# Shaping an antibody against a bacterial DUF4926 protein

The target, a DUF4926 domain-containing protein: MNHPIQLLDVVALTEDRPEDKLERGQVGTVVEQLAPGVFEVEFSDNGGLTYAMLALRADQLLVLRYRPATAS

The starting antibody Fv: VH: QVQLVQSGAEVKKPGSSVKVSCKASGGTFKLKGAHWVRQAPGQGLEWMGIIVEPNVTLYYNQRFKGRVTITADESTSTAYMELSSLRSEDTAVYYCARMVLSSATGEYSSVWGQGTLVTVSS VL: DIVMTQTPLSLSVTPGQPASISCRSSQSVLDENGKNKLHWYLQKPGQSPQLLIYEASKRASGVPDRFSGSGSGTDFTLKISRVEAEDVGVYYCMQDLESPLTFGQGTKLEIK

In silico complex, binder last:
Amino acid sequence: MNHPIQLLDVVALTEDRPEDKLERGQVGTVVEQLAPGVFEVEFSDNGGLTYAMLALRADQLLVLRYRPATAS
Amino acid sequence: QVQLVQSGAEVKKPGSSVKVSCKASGGTFKLKGAHWVRQAPGQGLEWMGIIVEPNVTLYYNQRFKGRVTITADESTSTAYMELSSLRSEDTAVYYCARMVLSSATGEYSSVWGQGTLVTVSS
Amino acid sequence: DIVMTQTPLSLSVTPGQPASISCRSSQSVLDENGKNKLHWYLQKPGQSPQLLIYEASKRASGVPDRFSGSGSGTDFTLKISRVEAEDVGVYYCMQDLESPLTFGQGTKLEIK
């Protein structure tokens, strides 16, 4: 069961992006939806400083889960 | 307030290309996620495509079959749409637009350029 | 592609009277989060399109409350409770559930 990407989801990159100096596994937050399957993702350090903001496709993102899955 | 200002009207011959610019001003506008939409005279609105990354057009309406290239120059806050192999039916007003659902406001916003008339005639 | 069909294609309305415009999609535009990816635009004469209603029923900022939207899935309605002279133009529904984004044919509203 695929979880659809929503605003404010915490996501990780699924591939390196050398052109943007980002690596697979780097974590960001979905802050805007720009088109079907296209999201603006904000990457911030632990101090809350934004170090990158990119428009990315849904297939470049993995939605991260913080809690055990809930039975529906 | 962010504004999108487009280049001026153009008259082109069939078989040539046109490159329309869309410059963001009045704020920290991101050019990624700009949509392009056209409107033939007396007709409805037709989506053409969107840019996601600089110099890489991600999504096109398939009816244009590779005739559309959308790029952006972040240093000048300007996006570009180039349509090649022009035909008379490409005569239209071309709009750039940012259509965004934002987490900050929870609102959908839509900001459009003023439009650029491209006339294709022999 | 999702085809958006508007009816009527033209309206002539006496000021102060209501107007209603229908939009039907060839397939559901309800996303997996329960949101209808259906939006309404007005293009006034000589102007760029402007957003009126997003996600079927939510008014955009600055839009008067005489405009309302309703519907879900494939069948949507825009209503104007009391038409005013500045409401003249062409109304479009648009879906952004999937690419390509598609618009209805437009409904021209005129004052008689």
């Amino acid at each position: 069961m695929n979880h659809p990407i929503q605003l404010l989801d915490v996501v990780a990159l699924t591939e390196d992006r050398p052109e943007d100096k980002l690596e697979r596994g780097q974590v960001g937050t979905v802050v805007e939806q720009l088109a079907p399957g296209v999201f603006e993702v904000e990457f911030s350090d632990n101090g809350g400083l934004t170090y990158a903001m990119l428009a990315l496709r849904a297939d470049q993102l993995l939605v991260l889960r913080y809690r055990p899955a809930t039975a529906s | 307030q962010v504004q999108l200002v487009q280049s001026g009207a153009e008259v082109k011959k069939p078989g040539s290309s046109v490159k329309v610019s869309c410059k963001a001003s009045g704020g920290t506008f991101k050019l990624k996620g700009a949509h392009w939409v056209r409107q033939a005279p007396g007709q409805g609105l037709e989506w053409m495509g969107i840019i996601v990354e600089p110099n890489v057009t991600l999504y096109y309406n398939q009816r244009f079959k590779g005739r559309v290239t959308i790029t952006a120059d972040e240093s000048t806050s300007t996006a570009y749409m180039e349509l090649s192999s022009l035909r008379s039916e490409d005569t239209a007003v071309y709009y750039c637009a940012r259509m965004v659902l934002s987490s900050a406001t929870g609102e959908y916003s839509s900001v459009w350029g003023q439009g650029t008339l491209v006339t294709v005639s022999s | 592609d999702i085809v958006m069909t508007q009816t009527p294609l033209s309206l002539s309305v006496t000021p102060g009277q209501p107007a209603s415009i229908s939009c039907r999609s060839s397939q559901s535009v309800l996303d997996e989060n329960g949101k209808n990816k259906l939006h309404w635009y007005l293009q006034k004469p000589g102007q760029s399109p402007q957003l009126l209603i997003y996600e079927a029923s939510k008014r955009a900022s600055g839009v008067p409350d005489r405009f309302s939207g309703s519907g879900s899935g494939t069948d949507f309605t825009l209503k104007i409770s009391r038409v005013e002279a500045e409401d003249v133009g062409v109304y479009y529904c648009m879906q952004d559930l999937e690419s390509p984004l598609t618009f209805g044919q437009g409904t021209k509203l005129e004052i008689k």

The site comprises target strand residues Leu8, Val30 through Ala35, Val38, Glu40 and Leu54 through Arg57, plus loop residues Pro4 through Leu7 and Pro36. Binder residues are marked HC (heavy chain) or LC (light chain), and unmarked residues belong to the target. Numbering is sequential along each chain.

At the start, CDR-H3 forms backbone hydrogen bonds with Val31 and Gln33, CDR-H2 rests against Val38 and Ala55, and the light chain meets Pro4, Gln6, Gln33 and Pro36. Each trial modifies the reference, the best design so far. All structures and outcomes here come from computation rather than measurement.

## 1. HC 53 and LC 96

Where does HC glutamate 53 to histidine, with LC aspartate 96 to leucine, land relative to the reference?

Result: Below it in predicted binding.

HC Glu53 only grazes Ala55, as LC Asp96 does Pro36. With both acids replaced, the binder cannot be placed reliably, so the contacts do not reveal which substitution is responsible.

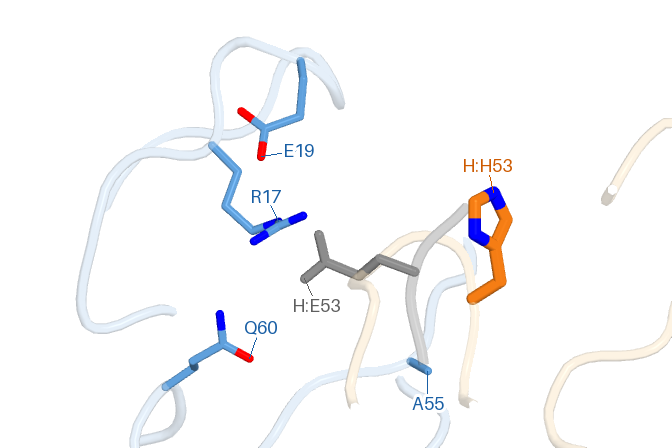
HC glutamate 53 to histidine near Arg17, Glu19 and Ala55, with the old side chain gray, the new one orange and target residues blue. Here and below, any dashes link polar atoms that lie close in one sampled model; some don't hold up in repeat predictions, and the text doesn't count them.

## 2. HC 52

Judge HC valine 52 to lysine: does binding drop?

Result: Yes, it is predicted to drop sharply.

HC Val52, in CDR-H2, sits against Val38 and Ala55. The variant has no dependable pose, but these nonpolar neighbours would plausibly offer little to a long, charged side chain.

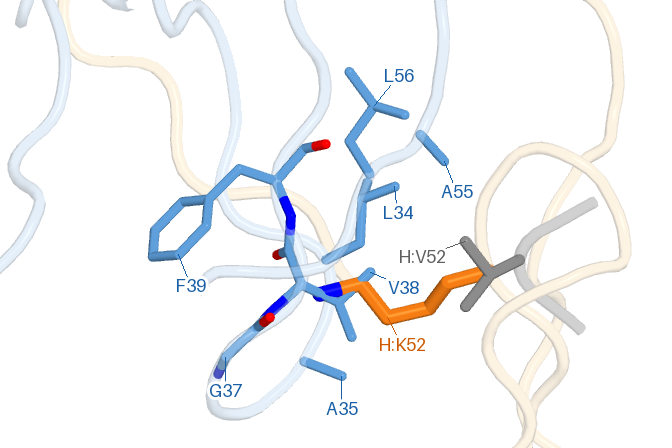
HC valine 52 to lysine, overlaid on the earlier pose beside Leu34, Val38 and Ala55.

## 3. HC 52

With HC valine 52 to tryptophan, does the binder become less sticky?

Result: Yes, it is predicted to be less sticky.

Again the pose is uncertain. Tryptophan is largely hydrophobic, so charge cannot explain both setbacks here. Both replacements are larger than valine, which suggests limited room beside Val38 and Ala55.

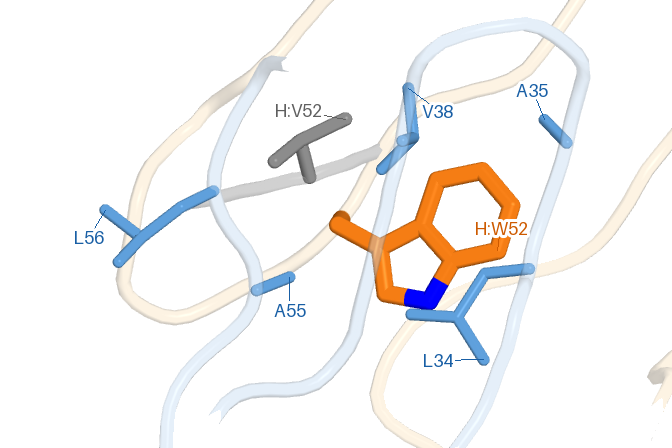
HC valine 52 to tryptophan, with Leu34, Val38 and Ala55.

## 4. HC 53

Is HC glutamate 53 to arginine likely to hurt the interaction?

Result: No, the computed interaction stays about the same.

Where glutamate brushes Ala55, HC Arg53 packs against Leu54 and forms a salt bridge with Asp20. It also approaches the positive Arg17, and that repulsion may cancel the gains. The reference keeps glutamate.

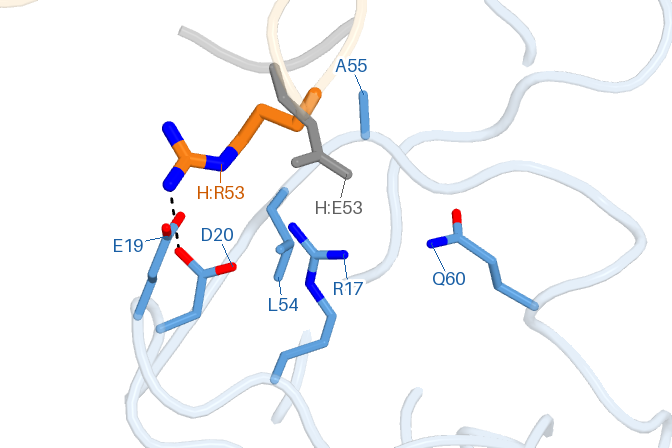
HC glutamate 53 to arginine, with Arg17, Asp20 and Leu54.

## 5. HC 55 and HC 57

Is HC asparagine 55 to glutamate, with HC threonine 57 to isoleucine, an upgrade or a downgrade?

Result: A predicted upgrade, and the new reference.

Neither original CDR-H2 residue holds a steady target contact, nor does HC Glu55. HC Ile57, however, lies against Val38, Ala55, Leu56 and Arg57. Elsewhere, HC His35 loses its hydrogen bond to the Leu34 backbone, and HC Val52 leaves Ala55. Isoleucine's added nonpolar surface is the likelier source of the gain, though neither substitution is tested alone.

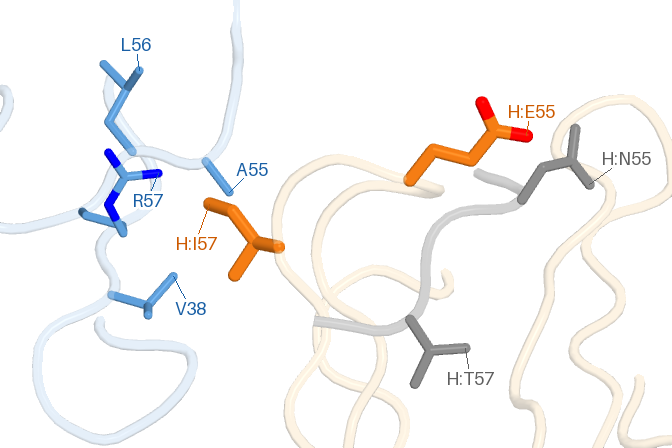
HC threonine 57 to isoleucine and HC asparagine 55 to glutamate, with the old binder overlaid on the new pose by Val38, Ala55, Leu56 and Arg57.

## 6. HC 33

Would HC glycine 33 to proline loosen the binder's grip?

Result: No, its predicted grip tightens, and this becomes the reference.

HC Gly33, in CDR-H1, has no side chain and scarcely reaches Leu34. Proline sets its ring against that leucine and may also stiffen the loop. The gain comes despite losses in CDR-H2: the HC Glu53 hydrogen bond to the Ala55 backbone, and the packing of HC Ile57 with Leu56 and HC Tyr59 with Val38.

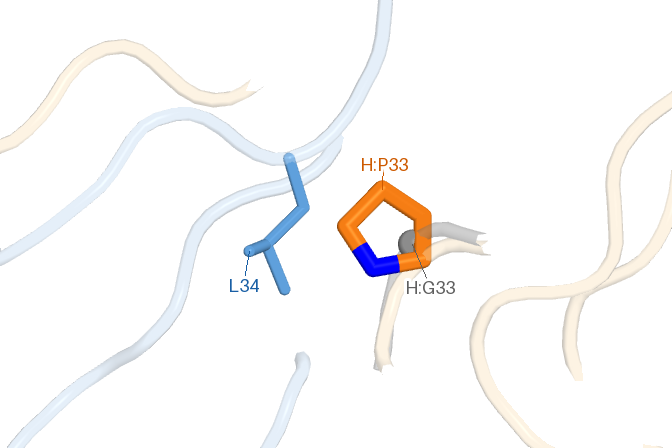
HC glycine 33 to proline beside Leu34.

## 7. HC 33 and HC 98

Where does HC proline 33 to valine, with HC arginine 98 to histidine, land?

Result: Below the reference in computed binding.

Valine preserves the contact with Leu34, but HC His98 gives up arginine's salt bridge to Glu32. HC Val52, HC Val100 and HC Ser103 lose packing with Leu34, Glu32 and Leu8, respectively. HC Glu55 gains contacts with Leu54 and Ala55 but nears the like-charged Glu40. Histidine, shorter and mostly neutral, probably serves Glu32 poorly, although losing proline may matter too.

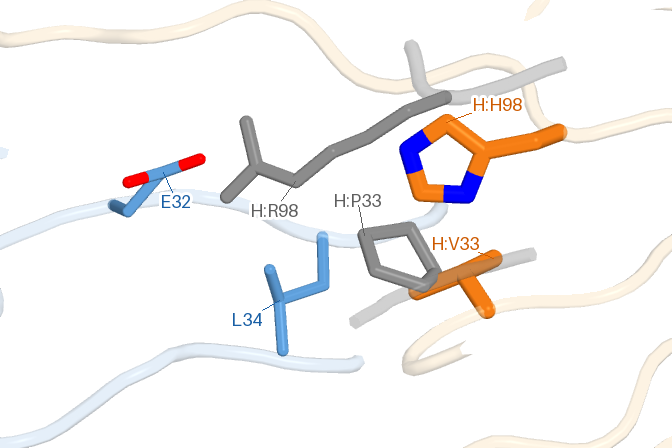
HC proline 33 to valine and HC arginine 98 to histidine, with Glu32 and Leu34.

## 8. HC 50 and HC 104

Judge HC isoleucine 50 to phenylalanine, with HC alanine 104 to leucine: does binding drop?

Result: Yes, predicted binding drops.

HC Ile50 skims Leu34 and Ala35, whereas phenylalanine packs against Ala35, and HC Ile57 regains Leu56. Neither residue at HC 104 steadily engages the target. These contacts do not explain the decline.

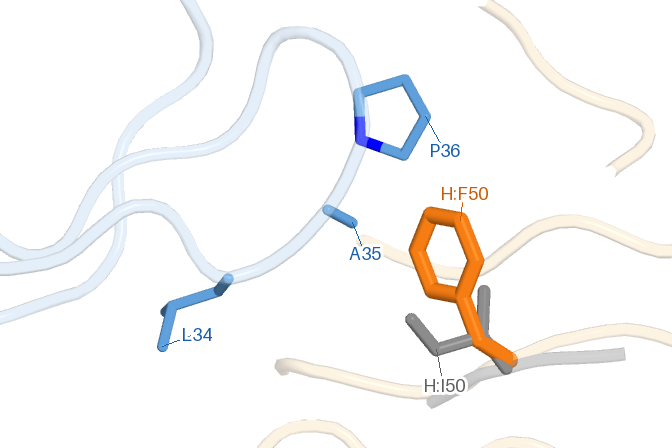
HC isoleucine 50 to phenylalanine, with Leu34, Ala35 and Pro36.

## 9. HC 103 and LC 99

With HC serine 103 to alanine and LC serine 99 to tyrosine, does the binder become less sticky?

Result: No, it is predicted to be stickier, and both substitutions enter the reference.

HC Ala103 loses serine's side-chain hydrogen bond to Val31 but keeps the backbone pairing and the packing with Leu7, Leu8 and Val31. In CDR-L3, LC Ser99 hardly meets Pro36, while tyrosine lies against it and hydrogen-bonds to its backbone. Aromatic rings suit proline, which may explain the gain, but the two effects are not separated.

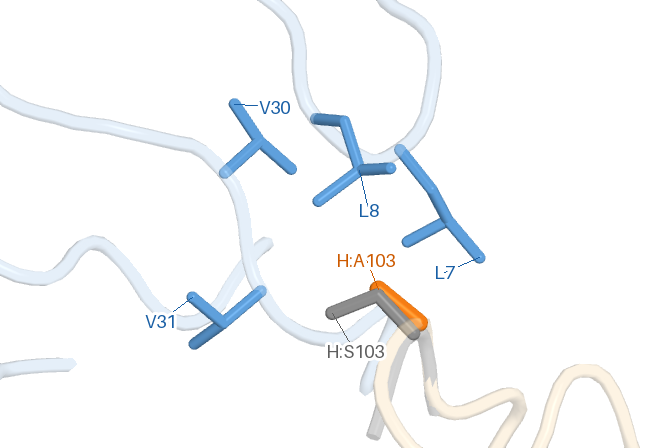
HC serine 103 to alanine, with Leu7, Leu8 and Val31.

## 10. HC 99 and LC 99

Is HC methionine 99 to tyrosine, with LC tyrosine 99 to glycine, likely to hurt?

Result: Yes, it is expected to hurt binding badly.

Glycine erases the tyrosine's contacts with Pro36, and LC Leu101 leaves that proline too. HC Met99 grazes Gln33 and Leu34, and its replacement only Leu34. HC Ile57 loses Arg57, while HC Glu55 and HC Val56 pick up Arg57 and Ala55. Uncovering Pro36 is a plausible cost, though removing methionine could also contribute.

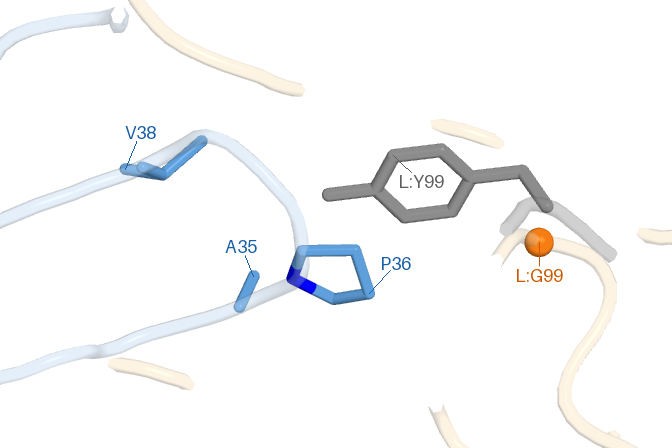
LC tyrosine 99 to glycine, with Ala35, Pro36 and Val38.

## 11. HC 101 and LC 37

Is HC leucine 101 to tryptophan, with LC lysine 37 to glutamine, an upgrade or a downgrade?

Result: A downgrade in modelled binding.

HC Trp101 keeps the backbone bond with Gln33, but its packing moves from Leu7 to Gln33. In CDR-L1, the shorter LC Gln37 lacks lysine's hydrogen bond to Gln33, and LC Leu101 slips off Pro36. Any of these losses could matter.

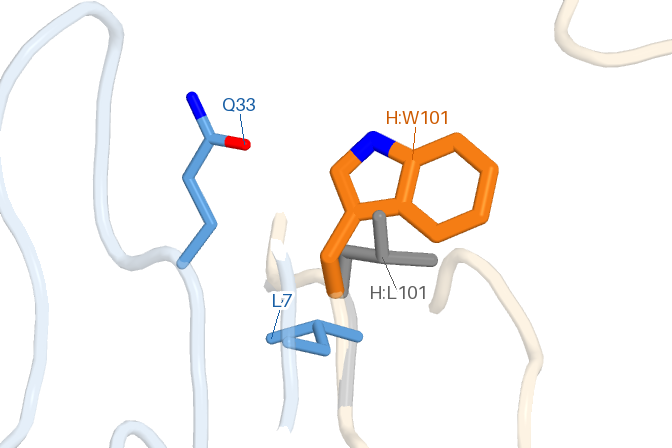
HC leucine 101 to tryptophan, with Leu7 and Gln33.

## 12. HC 101

Would HC leucine 101 to threonine loosen the grip?

Result: No, the predicted grip is about the same.

Threonine preserves both the Leu7 packing and the Gln33 backbone bond, although HC Val100 loses contact with Glu32. A smaller side chain apparently suffices if it does both jobs. The reference keeps leucine.

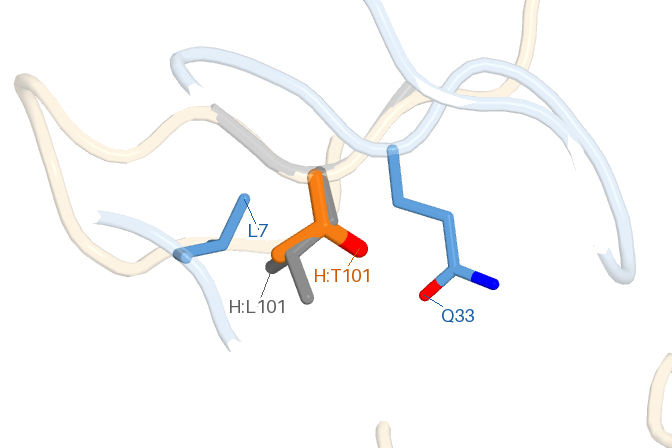
HC leucine 101 to threonine, with Leu7 and Gln33.

## 13. HC 30 and HC 103

Where does HC lysine 30 to arginine, with HC alanine 103 to isoleucine, land?

Result: Far below the reference in predicted binding.

HC Lys30 just reaches Glu40, whereas arginine forms salt bridges with Glu32 and Glu40. HC Ser102 also engages Glu32. HC Ile103 keeps Leu8 and Val31, including the backbone bond, but loses Leu7. A branched side chain may fit awkwardly there, yet the contacts hardly account for so large a fall.

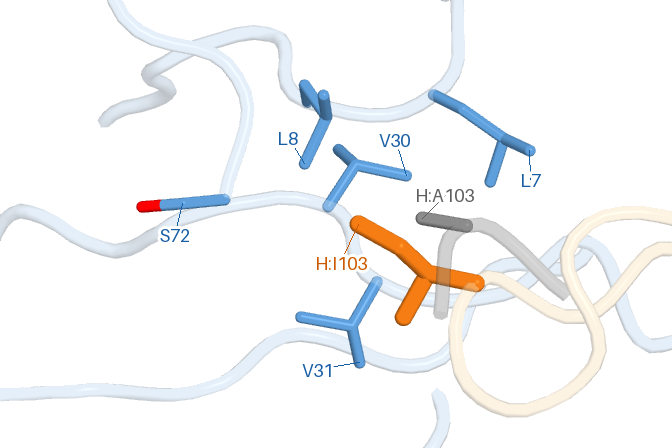
HC alanine 103 to isoleucine, with Leu7, Leu8 and Val31.

## 14. HC 57 and HC 103

Judge HC isoleucine 57 to phenylalanine, with HC alanine 103 to serine: does binding drop?

Result: Yes, computed binding drops.

HC Phe57 keeps Val38 but loses Ala55 and Arg57, which HC Val56 now contacts. Serine restores its extra hydrogen bond to Val31, while LC Leu101 loses Pro36. The flat ring may follow this surface less well than isoleucine, though serine could share the cost.

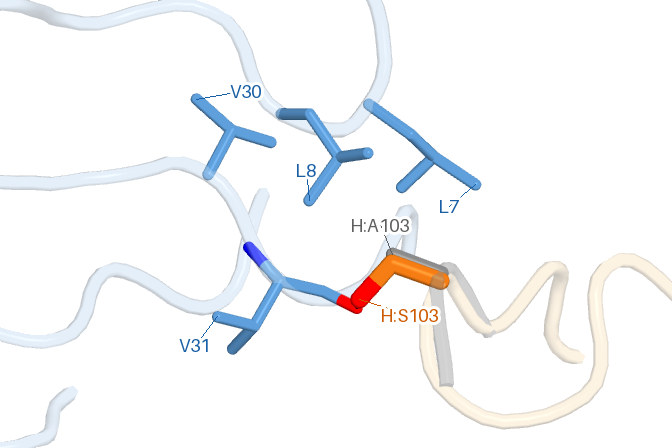
HC alanine 103 to serine, with Leu7, Leu8 and Val31.

## 15. HC 101 and LC 96

With HC leucine 101 to proline and LC aspartate 96 to leucine, does the binder become less sticky?

Result: Yes, it is predicted to be far less sticky.

The pose changes. HC Pro101 meets Val31, abandoning Leu7 and the Gln33 backbone bond, and LC Leu96 loses aspartate's faint contact with Pro36. Proline has no amide hydrogen and plausibly disrupts backbone pairing. However, the LC substitution also appears in trial 1's setback and may contribute.

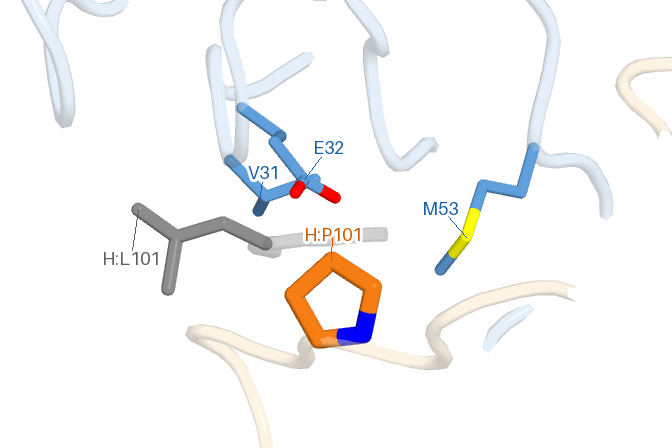
HC leucine 101 to proline, with the old binder overlaid on the new pose by Val31, Glu32 and Met53.

## 16. HC 99

Is HC methionine 99 to histidine likely to hurt the interaction?

Result: Yes, it is predicted to hurt severely.

HC Met99 makes only glancing contact with Gln33 and Leu34, yet the variant has no trustworthy pose. Together with trial 10, this suggests that flexible, nonpolar methionine supports the shape of CDR-H3 in a way these rings cannot.

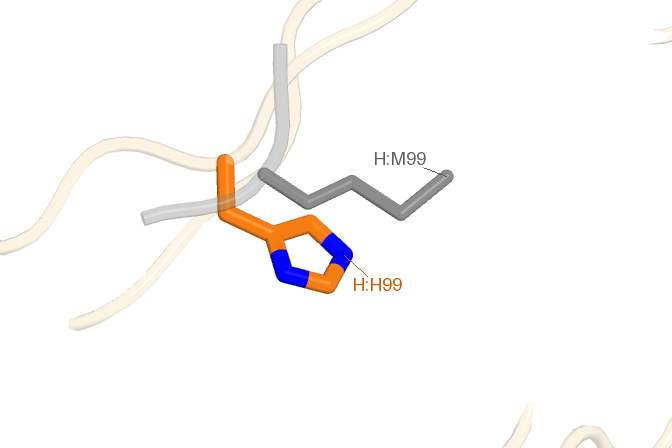
HC methionine 99 to histidine, overlaid on the earlier pose.

## The resulting design

The best design overall comes from trial 9: VH: QVQLVQSGAEVKKPGSSVKVSCKASGGTFKLKPAHWVRQAPGQGLEWMGIIVEPEVILYYNQRFKGRVTITADESTSTAYMELSSLRSEDTAVYYCARMVLSAATGEYSSVWGQGTLVTVSS VL: DIVMTQTPLSLSVTPGQPASISCRSSQSVLDENGKNKLHWYLQKPGQSPQLLIYEASKRASGVPDRFSGSGSGTDFTLKISRVEAEDVGVYYCMQDLEYPLTFGQGTKLEIK

It carries HC Pro33, HC Glu55, HC Ile57, HC Ala103 and LC Tyr99. Its predicted binding is far better than the starting design's, with moderate confidence in the modelled interface.

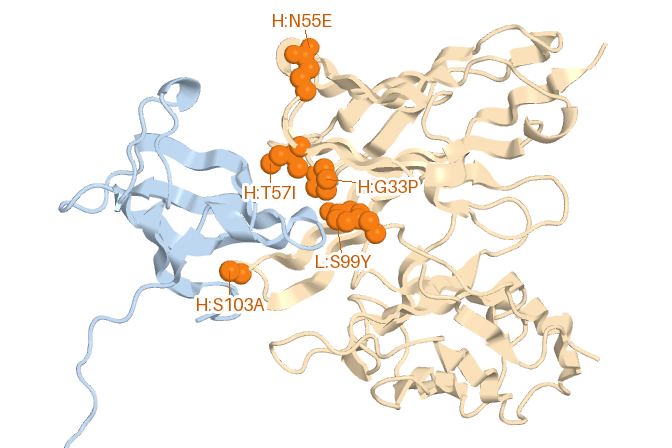
The final complex, with the target pale blue, the binder pale orange and the substituted side chains as orange spheres.

## What does this target want?

The predictions favor a CDR-H3 whose backbone pairs with Val31 and Gln33. They prefer a small residue such as alanine at HC 103 and accept leucine or threonine against Leu7 at HC 101. HC Arg98 supplies a positive partner for Glu32, and LC Lys37 a hydrogen bond for Gln33.

Around that core, they favor compact nonpolar side chains over Leu34, Val38 and Ala55: proline at HC 33, valine at HC 52 and isoleucine at HC 57. LC Tyr99 and LC Leu101 cover Pro36. HC Lys32 pairs with Glu40, and LC Glu32 and LC Asn33 meet Pro4, though these positions go untested.

The clearest things to avoid are large or charged residues at HC 52 and histidine in place of HC Met99. Paired substitutions also caution against proline or tryptophan at HC 101, added bulk at HC 103, phenylalanine at HC 50 or HC 57, and leucine at LC 96. Throughout, the predictions favor a close fit with intact backbone pairing, and extra salt bridges alone do not ensure a gain.